# Fitting an antibody to the toxin RelE

How can one binder suit a surface that mixes oily side chains, polar amides and charges of both signs? Covering nonpolar atoms is usually favorable, but a polar group stripped of water needs a new partner. This is the problem posed by a largely helical site on the bacterial addiction module toxin RelE.

Target sequence: MNLKIVVRKQAEADIAAAAIWYDQQNPGLGTEYLRAVDVCIASIARNPAMYATVYRTVKRALLRRFPYGIFYIITNENIVIIACLHGKQNPNRIKSRS

Starting antibody Fv: VH: QVQLQQSGAELVKPGASVKLSCTPSGFSIIALYMQWVKQRPEQGLEWIGRIEADEGETKYDPKFQGKATITADTSSNTAYLQLSSLTSEDTAVYYCASLFLNPFGASGPFYWGQGTTVTVSS VL: DIEMTQSPSSLGVSVGEKVTMSCKSSQNLFSSDIKKNLLAWYQQKPGQSPKLLIYWASNRQSGVPDRFTGTGSGTDFTLTISSVKAEDLAVYYCQQGYSDIVTFGAGTKLELK

The predicted pose of the binder on its target:
């Protein structure tokens, strides 16, 4: 079974904002964050059912080394990445995006 | 960095309302806090407020409550500042300024638009 | 509200001089969450929008010449221009980002003698 990864516009914005913020902390840290995102998405793609459900059908996979979670849903055809949020960010974003 | 394009100058009468716009390029507005700053002629900078466009959450300096309304339209990638019941005190340059979203709110550097001059003539 | 006090209000200088200007806040601007002082410096030339120079008290924005240095912590902050150029004539504003309500200092105007 070979579901396609689809990254929603809001999740792309989440990822971009965090990468910029990490580069402001320390040049190059944004690149390391983006690599952690890529590794996490690849892990989701290999085993989409593996991670815990956190709200309705939304699942969360945690990044290594960074306090962020990738939030996604599984459809018949796709794995849809709906958010990438810091643990301190408002959880209502998940509800509004699901 | 973020580039912000603001709408053109406005010449308006007292008592009217005006709506200014600000469009970032290179980034979706939902990655940003979109903020507004007032500068009267030969005066300093006054922060008006901000919006987080994805959730629609706003924050205002209390002195602008009732005067200013900040909105955003994610489909047009544009933030707006509406000023109501205009008086000569509202004659100023209005800047939009952006800040990348981060877990700690409005902390961090601002990137500025070119400014929009509003002139309220009596 | 966090009050930001800048001094002096204006400063006359010659090209090549070292310049310092002060910004003091009514509250400590250090964030334990990000381990930074939430203070920025902006330059505004006549007829232009403000331009970011320094963020988090000491981080120079990309493209800003190294003659601009931000120092300080807590409530006391300084902007230094090591050797003033004619193009540095502007008003300089400090800004706190610690509170949900952002405030600016009144500015320090840098002028040629």
């Amino acid at each position: 079974m070979n579901l396609k990864i689809v990254v929603r516009k809001q999740a792309e914005a989440d990822i971009a904002a965090a990468a910029i913020w990490y580069d402001q902390q320390n040049p190059g840290l944004g690149t390391e964050y983006l690599r952690a995102v890529d590794v996490c998405i690849a892990s989701i793609a290999r085993n989409p059912a593996m991670y815990a459900t956190v709200y309705r059908t939304v699942k969360r996979a945690l990044l290594r080394r960074f306090p962020y979670g990738i939030f996604y849903i599984i459809t018949n055809e796709n794995i849809v990445i709906i958010a990438c949020l810091h643990g301190k960010q408002n959880p209502n974003r998940i509800k509004s995006r699901s | 960095q973020v580039q912000l394009q603001q709408s053109g100058a406005e010449l308006v009468k007292p008592g009217a309302s005006v709506k200014l716009s600000c469009t970032p390029s290179g980034f979706s507005i939902i990655a940003l806090y979109m903020q507004w700053v007032k500068q009267r002629p030969e005066q300093g900078l006054e922060w008006i407020g901000r919006i987080e466009a994805d959730e629609g959450e706003t924050k205002y300096d209390p002195k602008f409550q009732g005067k200013a309304t900040i909105t955003a339209d994610t489909s047009s990638n544009t933030a707006y500042l509406q000023l109501s019941s205009l008086t000569s005190e509202d004659t100023a340059v209005y800047y939009c300024a952006s800040l990348f979203l981060n877990p700690f709110g409005a902390s961090g550097p601002f990137y500025w638009g070119q400014g929009t001059t509003v002139t309220v003539s009596s | 509200d966090i009050e930001m006090t800048q001094s002096p209000s204006s400063l006359g200088v010659s090209v090549g001089e070292k310049v310092t200007m002060s910004c003091k806040s009514s509250q400590n601007l250090f964030s334990s969450d990000i381990k930074k002082n939430l203070l920025a410096w902006y330059q505004q030339k006549p007829g232009q929008s403000p331009k970011l120079l320094i963020y988090w008290a000491s981080n120079r924005q990309s493209g800003v010449p190294d003659r601009f240095t931000g120092t300080g912590s807590g409530t006391d902050f300084t902007l230094t221009i090591s050797s003033v150029k004619a193009e540095d004539l502007a008003v300089y504003y400090c800004q706190q980002g610690y509170s949900d309500i952002v405030t600016f200092g009144a500015g320090t105007k840098l002028e040629l003698k």

All structures and binding changes here are computed predictions, not measurements. Antibody residues carry H: for the heavy chain or L: for the light, numbered sequentially along each chain, and target residues have no prefix. Each mutant is made from the running best and compared with it.

## L:p.Asn59Thr

Where should L:p.Asn59Thr rank against the starting design? Below it in predicted binding, so the start remains the running best.

L:Asn59, in CDR-L2, only grazes Gln24, yet with threonine the antibody cannot be placed reliably on the target. So faint a contact does not explain the loss.

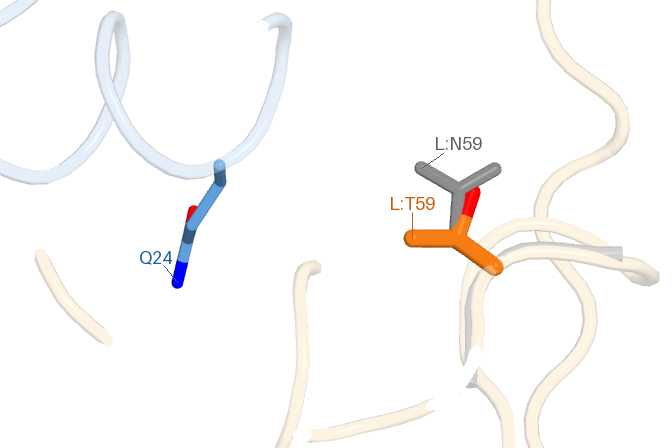
L:p.Asn59Thr near Gln24, with the old side chain gray, the new one orange and the target blue. These views use one predicted model apiece and draw its polar contacts as dashes; the text counts only contacts that most of the models share.

## H:p.Glu55Leu

Does H:p.Glu55Leu leave the target more firmly bound? Yes, the prediction is firmer binding, and this mutant becomes the running best.

In CDR-H2, glutamate rests against Arg93 and hydrogen-bonds to Ser96. Leucine gives up that bond but lies against Asn90, Asn92 and Arg93. Even polar residues offer carbon surface, and leucine may cover it without the cost of dehydrating a charge.

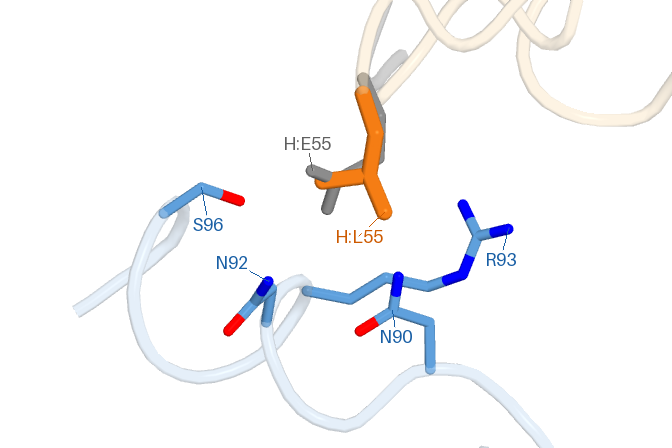
H:p.Glu55Leu with target Asn90, Asn92, Arg93 and Ser96.

## H:p.Leu55Gly

How does H:p.Leu55Gly change affinity? It is predicted to lower it sharply, so leucine stays.

Glycine keeps none of leucine's contacts with Asn90, Asn92 and Arg93, and elsewhere L:Tyr55 loses its packing against Gln24. Removing the side chain probably both uncovers the patch and loosens the loop.

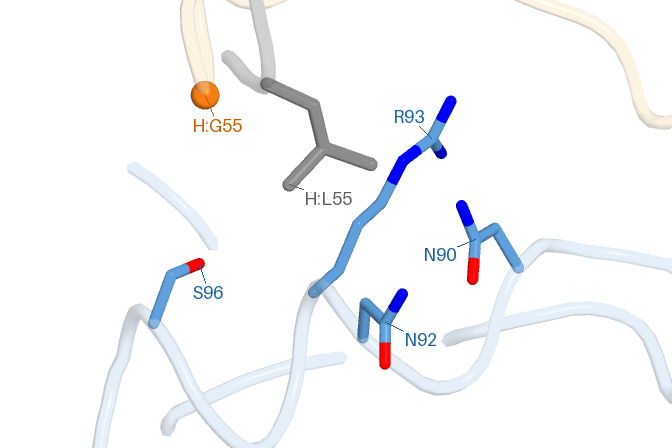
H:p.Leu55Gly with target Asn90, Asn92, Arg93 and Ser96.

## H:p.Asn102Pro

Would H:p.Asn102Pro be worth keeping? No, modelled binding declines steeply.

H:Asn102 in CDR-H3 leans on Trp21, whereas the proline mutant has no dependable bound arrangement. Proline restricts the backbone and removes its amide hydrogen, which may disrupt the loop's shape.

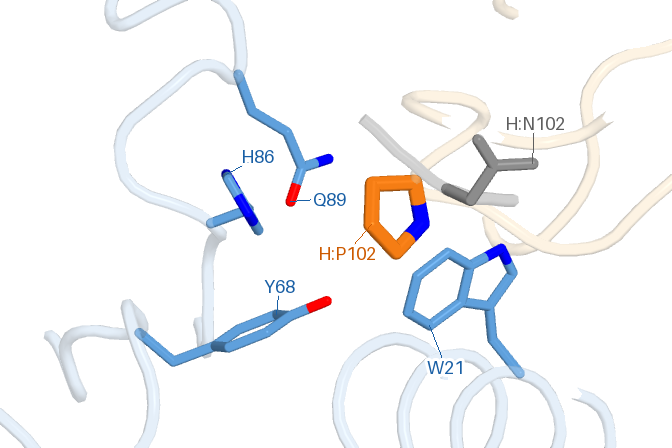
H:p.Asn102Pro with target Trp21, Tyr68, His86 and Gln89.

## L:p.Trp56Arg

Where does L:p.Trp56Arg stand against the running best? Its predicted binding ranks lower, so tryptophan stays.

This CDR-L2 tryptophan lies against Gln24 and Gln25. Arginine touches and hydrogen-bonds to Gln25 but leaves Gln24. The new bond apparently cannot make up for replacing a broad ring with a flexible, charged chain.

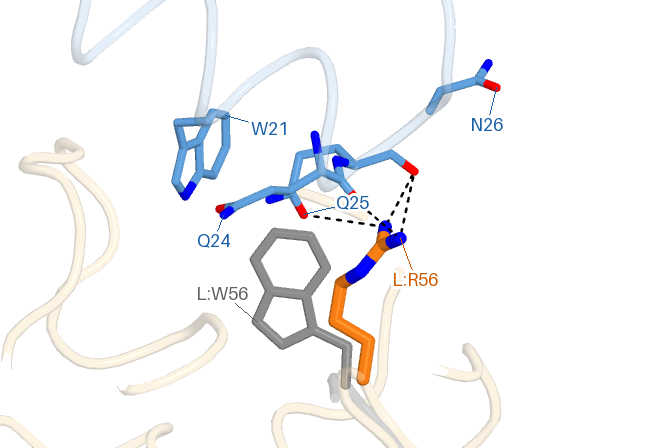
L:p.Trp56Arg with target Trp21, Gln24, Gln25 and Asn26.

## H:p.Ala31Val

Is the target held more firmly with H:p.Ala31Val? No, less firmly in the prediction, and alanine is retained.

H:Ala31 in CDR-H1 meets Ala13. Valine reaches Ala17 too, as does H:Phe100 in this mutant. Extra contacts need not mean a better fit: a branched side chain may crowd the loop's approach to the helix.

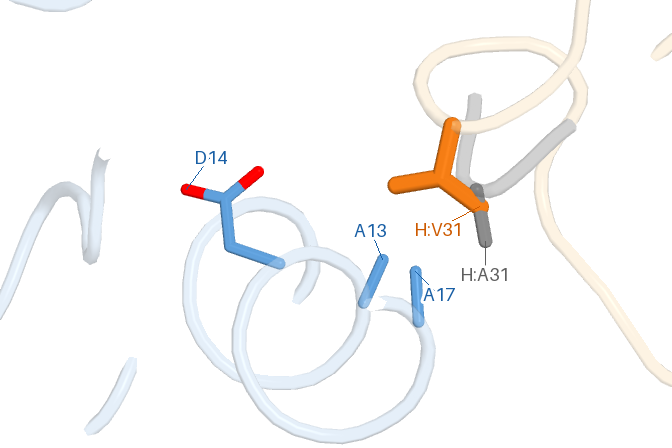
H:p.Ala31Val with target Ala13, Asp14 and Ala17.

## H:p.Pro103Gln

What does H:p.Pro103Gln do to affinity? It is expected to lower it greatly, so proline remains.

H:Pro103 sits against His86, and with glutamine the bound position becomes uncertain. The proline ring may hold CDR-H3 in a suitable shape. Compare H:102, where introducing proline is costly: its value depends on where it falls.

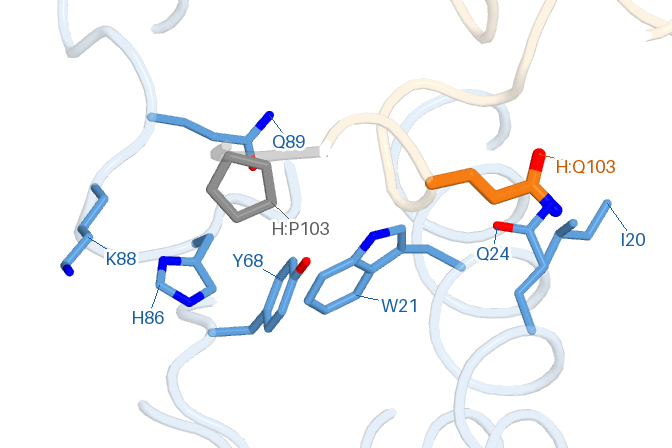
H:p.Pro103Gln laid onto the earlier design's pose, with target residues including Trp21, His86 and Gln89.

## L:p.Tyr55Ile

Is L:p.Tyr55Ile worth adopting? No, computed binding declines.

Although a framework residue, L:Tyr55 presses against Gln24 and hydrogen-bonds to its backbone. Isoleucine makes no lasting target contact, probably because it lacks both the reach and the hydroxyl.

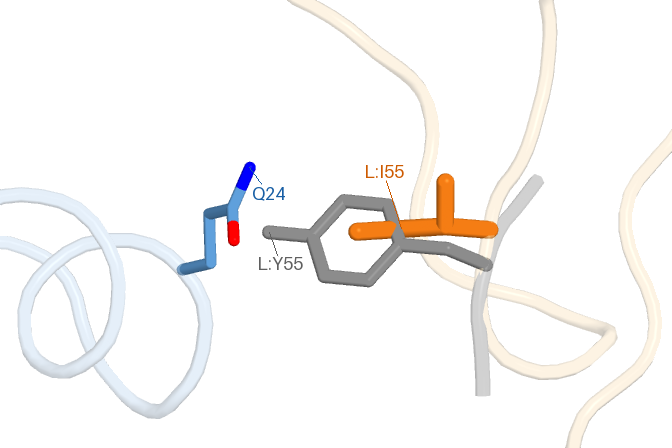
L:p.Tyr55Ile with target Gln24.

## L:p.Tyr55Thr

How should L:p.Tyr55Thr be ranked? Below the running best in predicted binding, so it is set aside.

Threonine has a hydroxyl, yet it preserves neither tyrosine's hydrogen bond nor its packing with Gln24. The short side chain presumably leaves that group too far away.

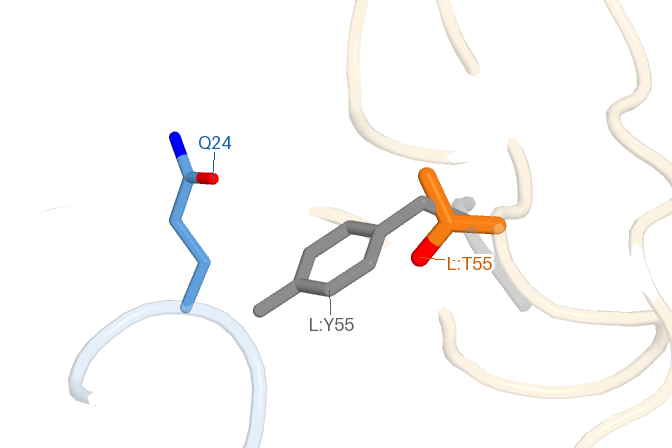
L:p.Tyr55Thr with target Gln24.

## H:p.Ile30Leu

Does H:p.Ile30Leu give a firmer hold on the target? Yes, modelled binding is firmer, and the mutation joins H:p.Glu55Leu in the running best.

Before the change, this CDR-H1 isoleucine touches Gln10 and Ala13; leucine touches Lys9 and Gln10. The two are isomers, so the gain probably comes from shape, with leucine's more distant branch suiting the carbon stems of these long target side chains.

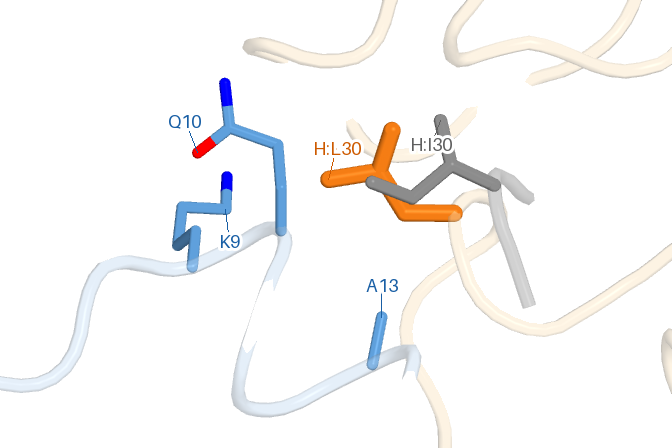
H:p.Ile30Leu with target Lys9, Gln10 and Ala13.

## H:p.Leu101Arg

How does affinity respond to H:p.Leu101Arg? It is predicted to rise, and this mutant becomes the running best.

In CDR-H3, leucine merely brushes Ala17. Arginine forms a salt bridge with Asp14 and lies along Arg93. It also brings positive charge close to Arg93 and Arg97, but the new pairing and packing seem to outweigh that repulsion.

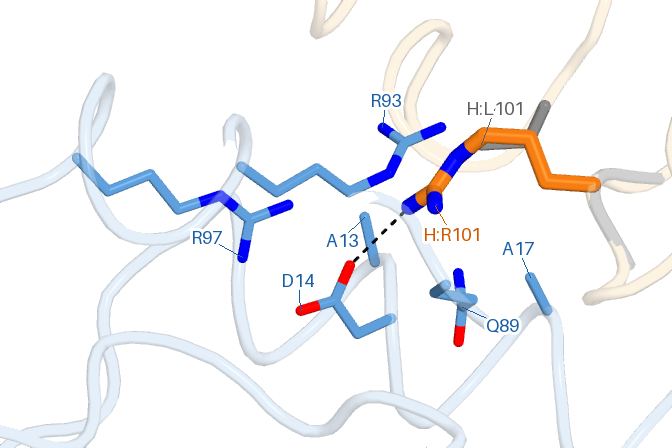
H:p.Leu101Arg with target residues including Asp14, Ala17, Arg93 and Arg97.

## L:p.Asp33Ser

Would L:p.Asp33Ser be worth keeping? Not especially; predicted binding barely changes, and aspartate stays.

Serine loses this CDR-L1 position's salt bridge to Lys88 and finds no stable partner, while L:Asn59 gains a hydrogen bond to the Gln24 backbone. That bond may compensate, or the salt bridge may contribute little.

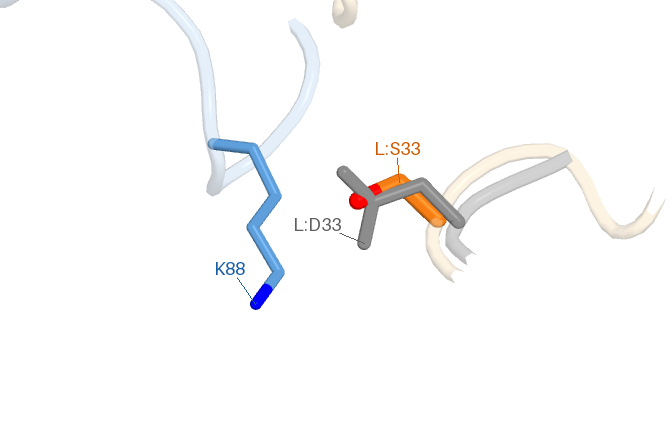
L:p.Asp33Ser with target Lys88.

## H:p.Ala31Tyr

Where does H:p.Ala31Tyr rank? Far below the running best in computed binding, so alanine remains.

Tyrosine keeps the Ala13 contact and adds Ala16, but H:Phe27 loses its contact with Ile20. Together with valine, this suggests a tight space in which greater bulk does greater harm.

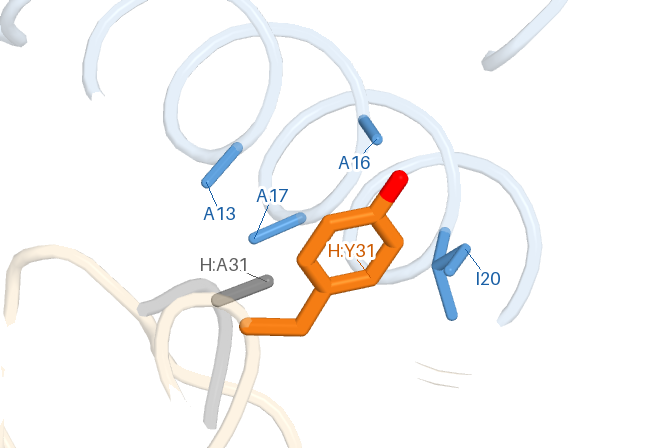
H:p.Ala31Tyr with target Ala13, Ala16, Ala17 and Ile20.

## H:p.Leu99Val

Is the target bound more firmly with H:p.Leu99Val? No, about as firmly in the prediction, so the running best stands.

Neither side chain at this CDR-H3 position touches the target consistently. H:Pro109 loses its contact with Gln24, apparently at little cost.

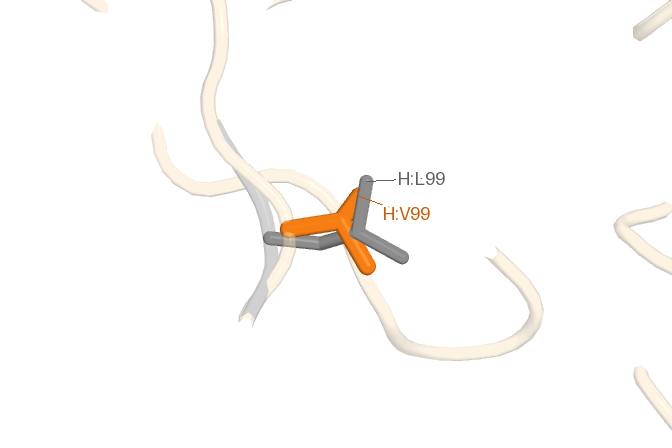
H:p.Leu99Val, with no target residue near enough to be drawn.

## L:p.Tyr55Asn

How does L:p.Tyr55Asn affect affinity? It is expected to lower it, and tyrosine is kept.

Asparagine loses the packing and backbone bond with Gln24, and H:Pro103 slips off Trp21. Nonpolar, hydroxyl and amide replacements all fall short, suggesting that tyrosine's length matters along with its chemistry.

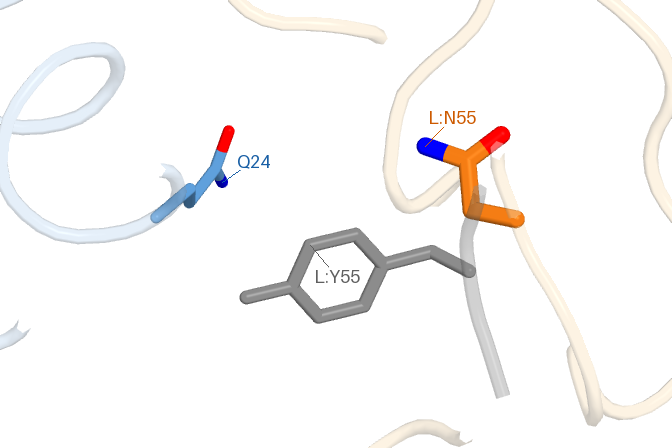
L:p.Tyr55Asn with target Gln24.

## H:p.Leu30Pro

Should H:p.Leu30Pro be adopted? No, modelled binding weakens.

Proline trades leucine's contacts with Lys9 and Gln10 for a glancing touch on Ala13, and H:Tyr111 loses its hydrogen bond to Gln24. Shorter reach and a constrained backbone may both contribute.

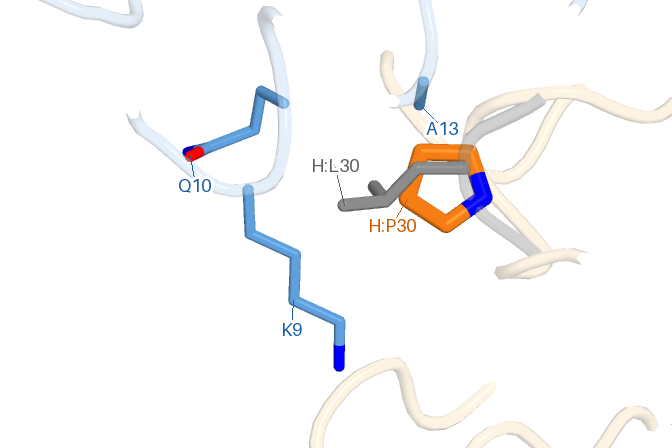
H:p.Leu30Pro with target Lys9, Gln10 and Ala13.

## L:p.Trp56Tyr

How does L:p.Trp56Tyr compare with the running best? It is roughly level in predicted binding and is not carried forward.

Tryptophan now spans Trp21, Gln24 and Gln25; tyrosine touches only Gln25 and hydrogen-bonds to it. H:Pro103 also loses Trp21, and L:Tyr55 loses its bond to the Gln24 backbone. Arginine makes similar contacts with Gln25 yet fares worse in an earlier background, so an uncharged aromatic ring may be what counts.

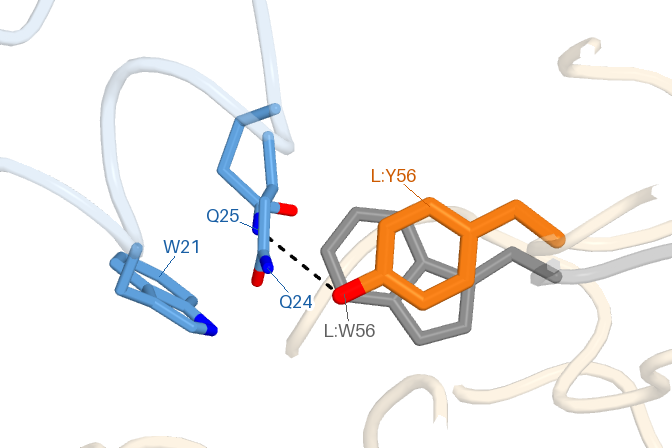
L:p.Trp56Tyr with target Trp21, Gln24 and Gln25.

## H:p.Ile30Leu + H:p.Glu55Leu + H:p.Leu101Arg

The best design overall combines these three mutations. Its predicted binding is far better than that of the start, and its interface is modelled with confidence.

Final sequence: VH: QVQLQQSGAELVKPGASVKLSCTPSGFSILALYMQWVKQRPEQGLEWIGRIEADLGETKYDPKFQGKATITADTSSNTAYLQLSSLTSEDTAVYYCASLFRNPFGASGPFYWGQGTTVTVSS VL: DIEMTQSPSSLGVSVGEKVTMSCKSSQNLFSSDIKKNLLAWYQQKPGQSPKLLIYWASNRQSGVPDRFTGTGSGTDFTLTISSVKAEDLAVYYCQQGYSDIVTFGAGTKLELK

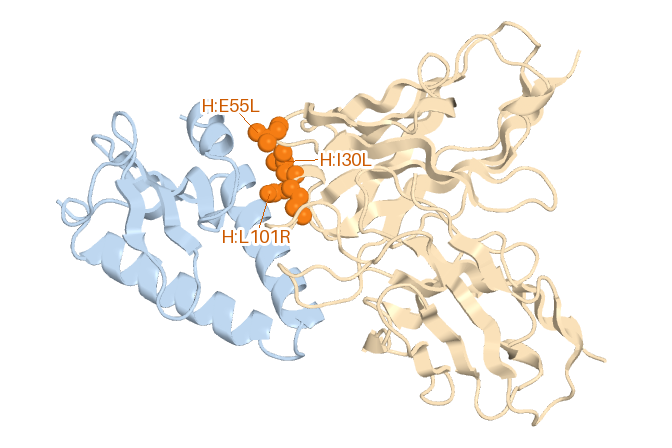
The final complex, with the target pale blue, the binder pale orange and side chains that differ from the start as orange spheres.

So what does RelE want from a binder? Around Ile20, Trp21 and His86, the predictions favor a largely nonpolar cover built from H:Phe27, H:Phe100, H:Asn102, H:Pro103, H:Phe104 and L:Ile34, although only H:102 and H:103 are tested here. They favor leucine at H:30, against Lys9 and Gln10, and at H:55, against Arg93. In the charged patch they favor arginine at H:101 to pair with Asp14, while the untested H:Glu52 pairs with Arg93 and H:Asp54 with Arg93 and Arg97. Near Gln24 and Gln25, they favor tyrosine at L:55 and an aromatic ring at L:56.

Serine at L:33 and valine at H:99 appear tolerated. The predictions argue against bulk at H:31, proline at H:30 or H:102, glutamine at H:103, glycine at H:55, shorter side chains at L:55, arginine at L:56 and threonine at L:59.